The target, a DUF1934 domain-containing protein from Brevibacillus: MQNVTIQLVITHTADRQTERTELRYPGRAANRENGWYFSYTEQVEGIGEVGTILKIALSEVTLLRQGKLQMKQVFAKGKSSECHYVSPHGRFRMETYTRMLRIEREEERPAAIRTQYQLWLDGQYLGEYELDVRIDWE

The starting design, a 64-residue minibinder: MKKGYKLVYQRPIAALYGVPFPALFAFIDKVRKALGSKDVEFRYKPIYSKEQKRLYFLVSVFRR

Structure prediction before any mutation:
Amino acid sequence: MQNVTIQLVITHTADRQTERTELRYPGRAANRENGWYFSYTEQVEGIGEVGTILKIALSEVTLLRQGKLQMKQVFAKGKSSECHYVSPHGRFRMETYTRMLRIEREEERPAAIRTQYQLWLDGQYLGEYELDVRIDWE
Amino acid sequence: MKKGYKLVYQRPIAALYGVPFPALFAFIDKVRKALGSKDVEFRYKPIYSKEQKRLYFLVSVFRR
Repeated sequence: MQNVTIQLVITHTADRQTERTELRYPGRAANRENGWYFSYTEQVEGIGEVGTILKIALSEVTLLRQGKLQMKQVFAKGKSSECHYVSPHGRFRMETYTRMLRIEREEERPAAIRTQYQLWLDGQYLGEYELDVRIDWE
Repeated sequence: MKKGYKLVYQRPIAALYGVPFPALFAFIDKVRKALGSKDVEFRYKPIYSKEQKRLYFLVSVFRR
């Protein structure tokens, strides 16, 4: 396993306005048969520390959160993915529709991801989102 | 809206960080505990606050 820095930029567009959030985490990377796995710990206000795995496969990206907050969010171009968000505040049904997913690789290792998607909560549209991830290989 | 539900409460909730939406889900949990989870429904509308320069979910609470 190898140390990395994971930089995330989340963009939410709704009501003709855009909000941007930047996050940076130390993490570890492992190559597996099905792709690269990146692990890091998120700080979630009101919940605390949440263990997170970012899996980058050939044409699919998965965000898996574990612990006090559990969910599995899958990004694959043109696909709708349903997940259940499980937390101390209850269980919520969410849906991700992926409009675009681009995975950039350098020397056969993931370097960056950009995905544009829609989020839905209990069948209700929440807006347009973009997730940009950059992997800084140390 | 489902038949028999009426709007009883509406407020903005900060839309911070997108998923995981901690403020939104904490509010929903509080309402479900107070009013009965089988007797409430929610509507969410993203709105922009120029005063705070950020997005909010305008949460509408309906009760039967």

The site lay mostly on the target's strands. The binder's first helix and the loop before it covered a largely hydrophobic patch that included target Tyr85, Phe92, Leu119, Leu121 and Leu126. Its second and third strands made backbone hydrogen bonds to target Gln124 and to a more polar stretch running from His12 to Glu19.

All structures and binding effects described here were computed, and none was measured. Each step mutated the template, meaning the best design up to that point.

## Step 1: Positions 20, 25 and 55

Binder Pro20 was changed to Gln, Phe25 to Leu and Leu55 to Phe. On the target, the proline had touched Val44, Leu69 and Tyr85; the phenylalanine Tyr85, Phe92 and Leu121; and the leucine His12, Ala14, Gln17 and Glu19. So altered, the binder was predicted to bind more readily, and it became the template.

Gln20 hydrogen-bonded to target Tyr85, and Leu25 reached target Gly90 and Arg91. Phe55 kept the leucine's contacts and added target Thr18, perhaps because a broad ring covers more of a strand. No single mutation could be given the credit.

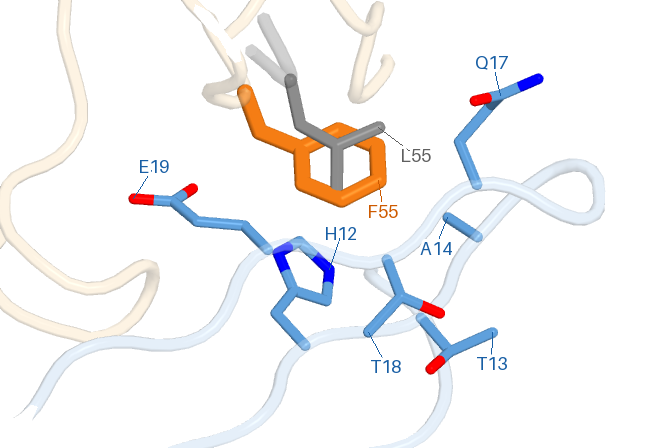
Leu55 to Phe beside target His12 to Ala14 and Gln17 to Glu19, with the old side chain gray, the new one orange and target residues blue. Here and below, any dashes link polar atoms that lie close in one sampled model; the text follows the consensus of the predictions, so the two can differ.

## Step 2: Position 48

Binder Tyr48, which rested on target Gln17, was changed to Phe. This appeared to leave predicted binding about the same, and the template was kept. The new ring touched target Gln17, Thr18 and Glu19. The hydroxyl was probably dispensable, and the added contacts brought no evident benefit.

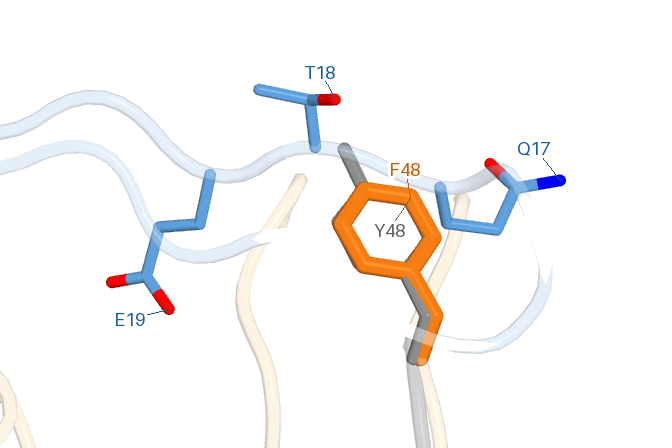
Tyr48 to Phe beside target Gln17, Thr18 and Glu19.

## Step 3: Positions 17, 21 and 57

The mutations were Tyr17 to Asp, Phe21 to Asp and Phe57 to Tyr. Tyr17 had lain against target Thr21 and Leu23, Phe21 in the hydrophobic patch, and Phe57 against target Leu126. By prediction, the trio likely disfavored complex formation by a wide margin, and it was dropped.

The binder shifted. Asp17 formed a salt bridge with target Arg65 but neared the like charge of Glu42, while Tyr57 hydrogen-bonded to target Tyr129. Asp21 found no lasting partner. A carboxylate is costly to bury among leucines and aromatic rings, making Asp21 a plausible, though unisolated, cause.

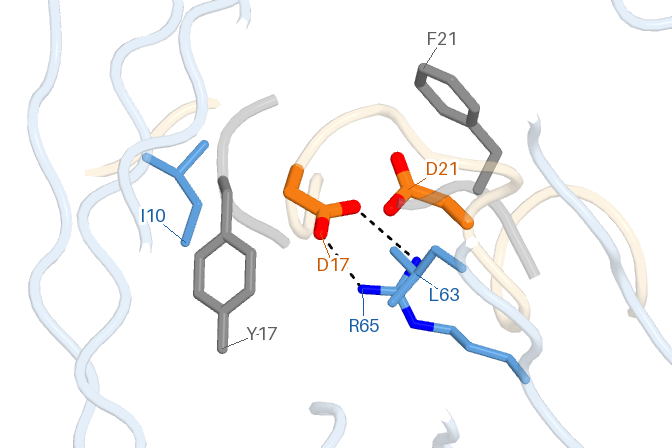
Tyr17 to Asp and Phe21 to Asp with target Ile10, Leu63 and Arg65, the old binder overlaid on the new pose.

## Step 4: Position 54

Binder Arg54, which leaned on target Glu19, was changed to Asn. With Asn54 in place, the target was predicted to be engaged far worse than by the template, which stayed. The asparagine hardly reached Glu19, and binder Gln20 lost its hydrogen bond to target Tyr85. A long, positive side chain probably suited the acidic neighbor, although no salt bridge had been modelled.

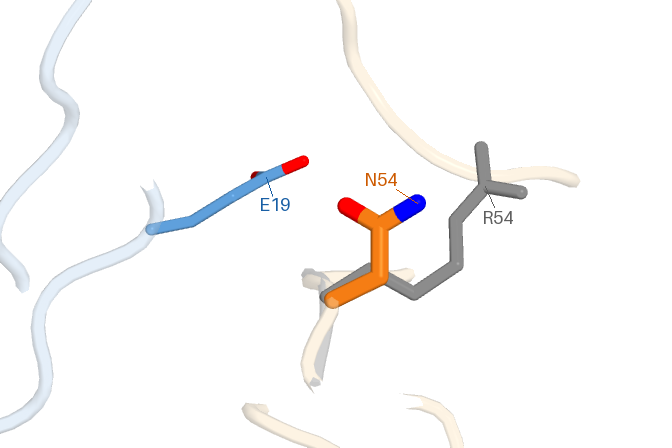
Arg54 to Asn beside target Glu19.

## Step 5: Positions 54 and 55

The binder was changed by Arg54 to Gln and Phe55 to Leu. Both old residues had touched target Glu19, and the ring also covered His12, Ala14, Gln17 and Thr18. What followed for predicted binding was a large impairment, so neither was kept.

Gln54 only grazed target Glu19. Leu55 lost target Gln17, Thr18 and the backbone hydrogen bond to Glu19. Both mutations plausibly loosened the hold on this strand.

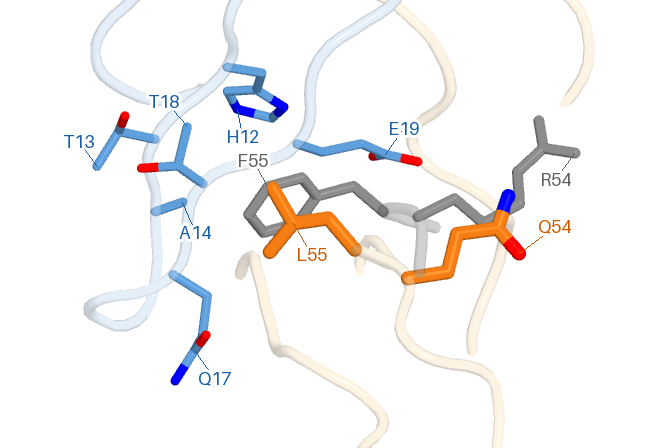
Phe55 to Leu and Arg54 to Gln beside target His12 to Ala14 and Gln17 to Glu19.

## Step 6: Position 46

Binder Pro46, seated against target Ala14 and Leu126, was changed to Asp. This amounted to a downgrade in predicted binding and was set aside. Asp46 kept target Ala14 and hydrogen-bonded to His12, but left Leu126. The new bond apparently did not repay the loss of proline's nonpolar contact or rigidity.

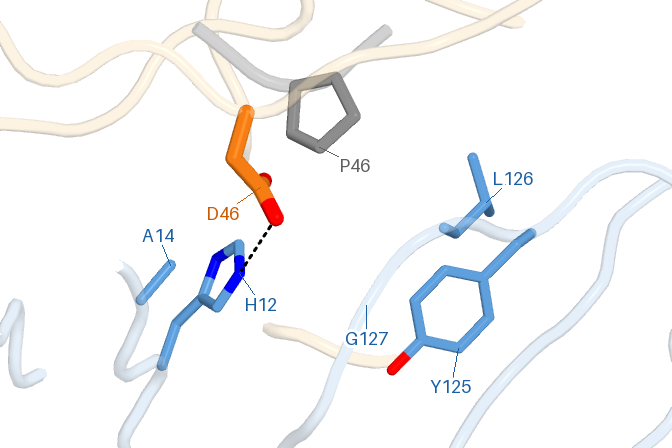
Pro46 to Asp near target His12, Ala14 and Leu126.

## Step 7: Positions 20, 54 and 55

This step combined Gln20 to Thr, Arg54 to Tyr and Phe55 to Asn. Gln20 had contacted target Val44 and Tyr85, Arg54 target Glu19, and Phe55 the polar stretch. The resulting binder was predicted to bind far less readily, and the template stood.

Thr20 touched target Val44, Arg65 and Leu69, while Tyr54 scarcely met Glu19. Asn55 hydrogen-bonded to the target backbone at His12 and Gln17 but gave up most of the ring's packing. Again, polar bonds seemed a poor substitute for covered surface, though the three effects could not be separated.

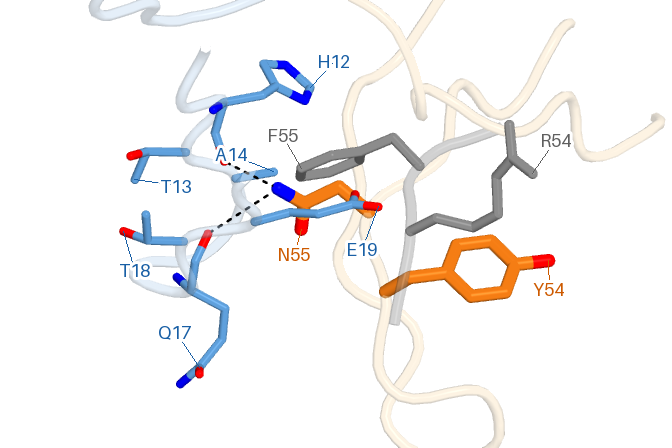
Phe55 to Asn and Arg54 to Tyr beside target His12 to Ala14 and Gln17 to Glu19.

## Step 8: Position 28

Ile28, on the binder's helix and touching target Phe92, was changed to Arg. The mutation appeared to improve predicted binding and entered the template.

Arg28 still lay against target Phe92, and added a hydrogen bond to the backbone of Arg91 and a salt bridge with Asp122. Arginine probably suited the patch's rim because its carbon stem can cover a ring while its charged tip reaches polar groups. Binder Gln20 lost its hydrogen bond to target Tyr85, suggesting that this bond was not essential.

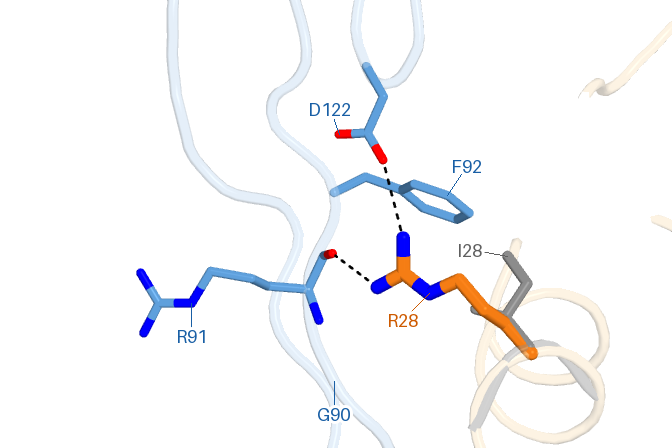
Ile28 to Arg with target Gly90, Arg91, Phe92 and Asp122.

## Step 9: Positions 21 and 46

Binder Phe21 was changed to Asp and Pro46 to Lys. The ring had contacted target Tyr85, Phe92, Leu119, Leu121 and Leu126, and the proline Ala14 and Leu126. As computed, the pair likely disfavored complex formation severely, and it was discarded.

The binder could not be placed reliably, so no new contacts could be read. Putting charges at two nonpolar contact points was a plausible cause.

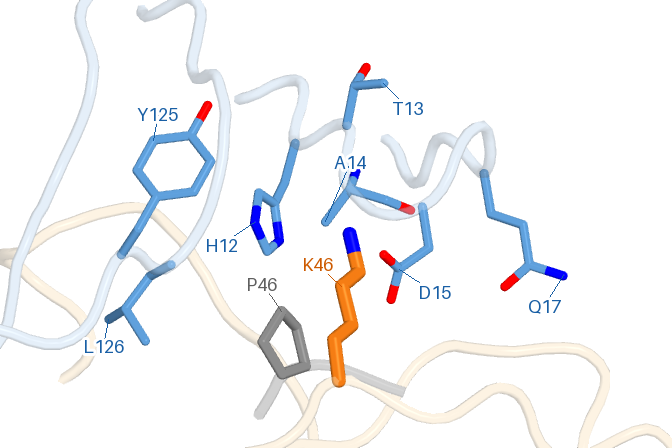
Pro46 to Lys with target residues including His12, Ala14 and Leu126.

## Step 10: Positions 19 and 22

Binder Val19 was changed to Lys and Pro22 to Val. The old valine had touched target Ile10 and Tyr129, and the proline Val44, Ile47 and Tyr85. With both in place, modelled engagement of the target was better than the template's, and both were carried forward.

Lys19 stayed against target Ile10 and hydrogen-bonded to Tyr117, while Val22 retained only Ile47. Lysine may have helped by pairing a nonpolar stem with a polar tip, but neither mutation was tested alone.

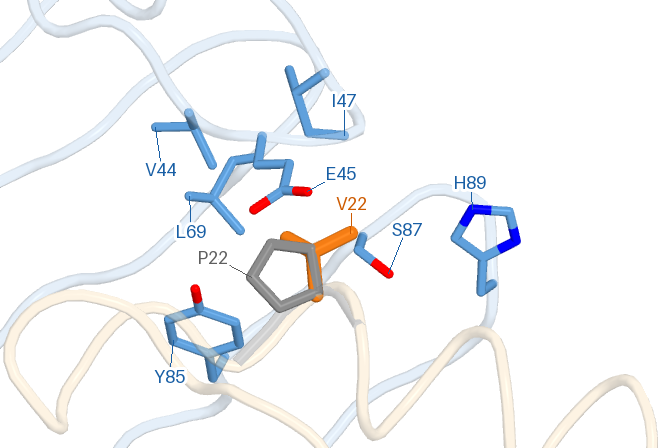
Pro22 to Val near target Val44, Ile47 and Tyr85.

## Step 11: Positions 20 and 29

The binder was changed by Gln20 to His and Asp29 to His. Gln20 had rested on target Val44, and Asp29 had just brushed target His89. The predicted result was impaired binding, and the template was retained.

His20 held no stable contact, His29 remained marginal, and binder Lys19 lost its hydrogen bond to target Tyr117. These losses pointed tentatively to a disturbed binder loop.

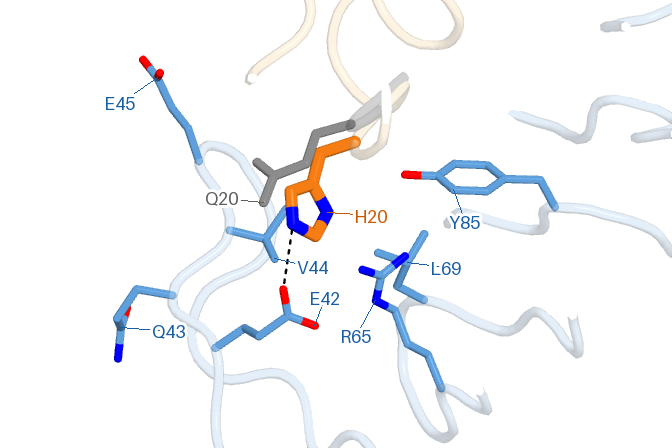
Gln20 to His near target Val44, Arg65 and Tyr85.

## Step 12: Position 46

Binder Pro46, still against target Ala14 and Leu126, was changed to Arg. This was a large downgrade in predicted binding and was not adopted.

Arg46 hydrogen-bonded to target His12 and Tyr129 but abandoned both of proline's partners. The binder's loop also lost its hydrogen bonds to target Tyr117 and Tyr129. As with aspartate, a charged group seemed ill suited to a spot that had housed a compact nonpolar ring.

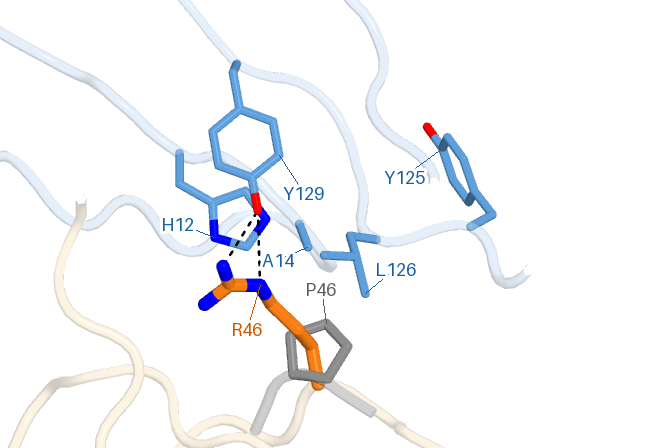
Pro46 to Arg near target His12, Ala14, Leu126 and Tyr129.

## Step 13: Positions 17 and 28

The mutations were Tyr17 to Phe and Arg28 to Gly. Tyr17 had touched target Thr21 and Leu23, and Arg28 had bonded to target Arg91 and Asp122. Carrying both, the binder was expected to bind far less readily, so the template stayed.

The binder settled differently, with Phe17 on target Ile10 and Gly28 hardly meeting target Phe92. Glycine removed arginine's polar links and may have destabilized the helix, though the missing tyrosine hydroxyl could also have mattered.

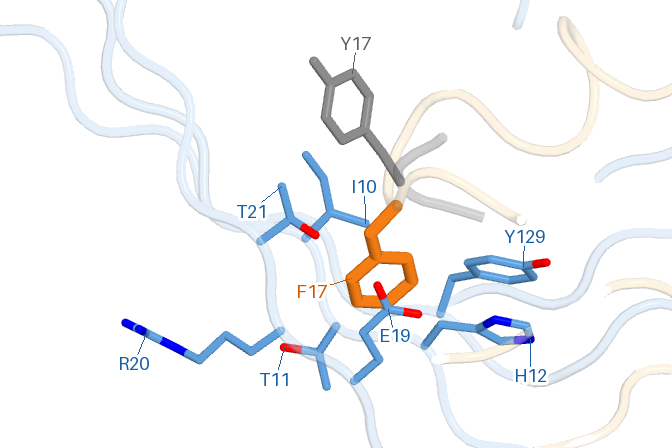
Tyr17 to Phe near target Ile10, Thr21 and Tyr129.

## Step 14: Positions 21 and 48

Binder Phe21, in the hydrophobic patch, was changed to Tyr, and Tyr48, on target Gln17, to Asp. Together they appeared to impair predicted binding greatly and were dropped.

Tyr21 hydrogen-bonded to target Tyr129 but lost Phe92 and Leu126, while Asp48 hydrogen-bonded to target Gln17. Binder Gly18 and Lys19 lost their hydrogen bonds. Even a hydroxyl may have unseated the ring at 21, but losing the aromatic at 48 was an alternative explanation.

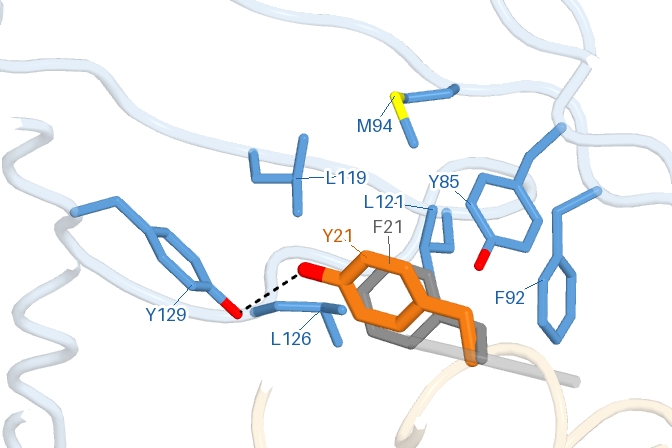
Phe21 to Tyr among target Tyr85, Phe92, Leu119, Leu121, Leu126 and Tyr129.

## Step 15: Positions 16, 19 and 48

This step combined Leu16 to Tyr, Lys19 to Pro and Tyr48 to Lys. On the target, the leucine had skimmed Glu45, the lysine had met Ile10 and Tyr117, and the tyrosine Gln17. In the prediction, the set likely disfavored complex formation, and it was not kept.

Tyr16 touched target Glu19, Pro19 moved to target Val44, Arg65 and Tyr85, and Lys48 stayed by target Gln17. Proline may have redirected the loop away from its earlier partners, although its effect was not isolated.

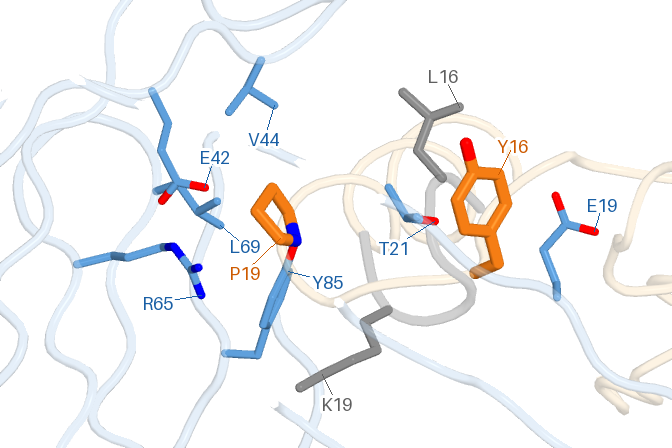
Lys19 to Pro and Leu16 to Tyr near target Glu19, Val44, Arg65 and Tyr85, the old binder overlaid on the new pose.

## Step 16: Positions 42 and 55

Binder Phe42 was changed to Asp and Phe55 to Met. The first had made a backbone hydrogen bond to target Gln124, and the second had spanned the polar stretch. With these in place, predicted engagement was far worse than for the template, which remained.

Both positions kept their backbone hydrogen bonds, but the binder moved and Met55 lost target Thr13, Gln17 and Thr18. Reduced coverage fitted the earlier replacements of Phe55. The contacts did not reveal what Asp42 contributed.

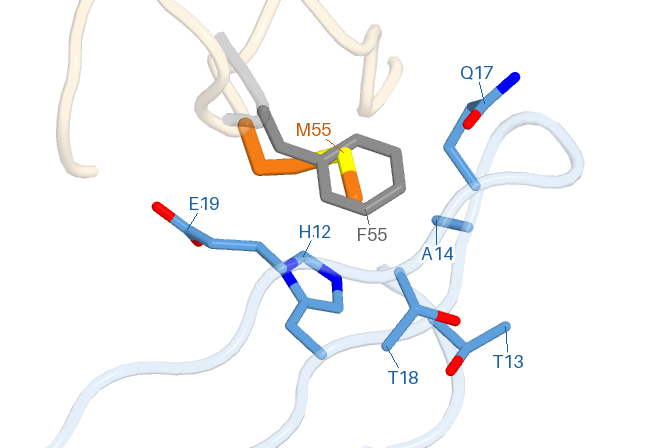
Phe55 to Met beside target His12 to Ala14 and Gln17 to Glu19.

## Step 17: Position 43

The binder was changed by Arg43 to Tyr, at a position in only faint contact with target Gln124. What followed was an impairment of predicted binding, and the mutation was left out. Tyr43 was equally peripheral, so local contacts did not explain the result. Farther away, binder Lys19 lost its hydrogen bond to target Tyr117.

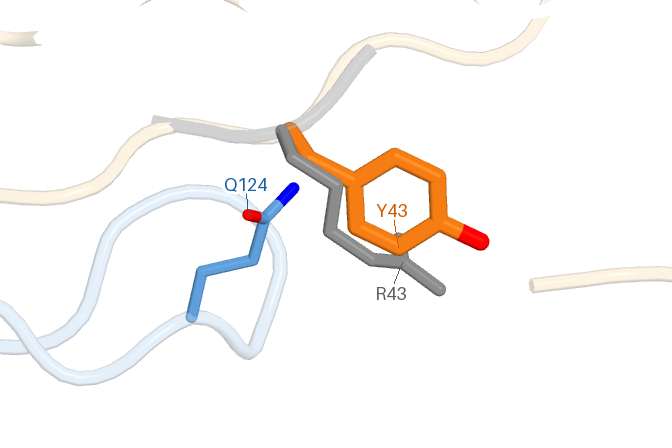
Arg43 to Tyr beside target Gln124.

## The final design and its lessons

The best design was the template from step 10, predicted to bind far better than the start. It carried Val19 to Lys, Pro20 to Gln, Pro22 to Val, Phe25 to Leu, Ile28 to Arg and Leu55 to Phe.

Its sequence: MKKGYKLVYQRPIAALYGKQFVALLAFRDKVRKALGSKDVEFRYKPIYSKEQKRFYFLVSVFRR

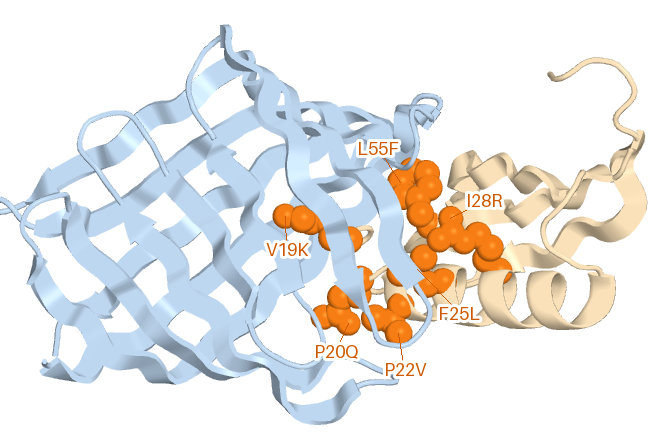
The final complex, with the target pale blue, the binder pale orange and side chains that differ from the start as orange spheres.

The predictions favored a binder with two aromatic anchors: Phe21 in the target's hydrophobic patch and Phe55 across the stretch from His12 to Glu19. They also favored compact Pro46 against target Ala14 and Leu126, with backbone hydrogen bonds tying binder positions 42 and 44 to target Gln124. Around these, long positive side chains fared best: Arg28 by target Asp122, Arg54 by target Glu19 and, less certainly, Lys19 by target Tyr117. Binder position 48 accepted either Tyr or Phe.

The predictions argued against charge at binder position 46 and against replacing Arg54 or Arg43. On the weaker evidence of combined mutations, they also disfavored polar groups at 21, glycine at 28 and nonaromatic residues at 55. New hydrogen bonds tended to accompany gains when the residue kept a nonpolar contact, and losses when they displaced an anchor's packing.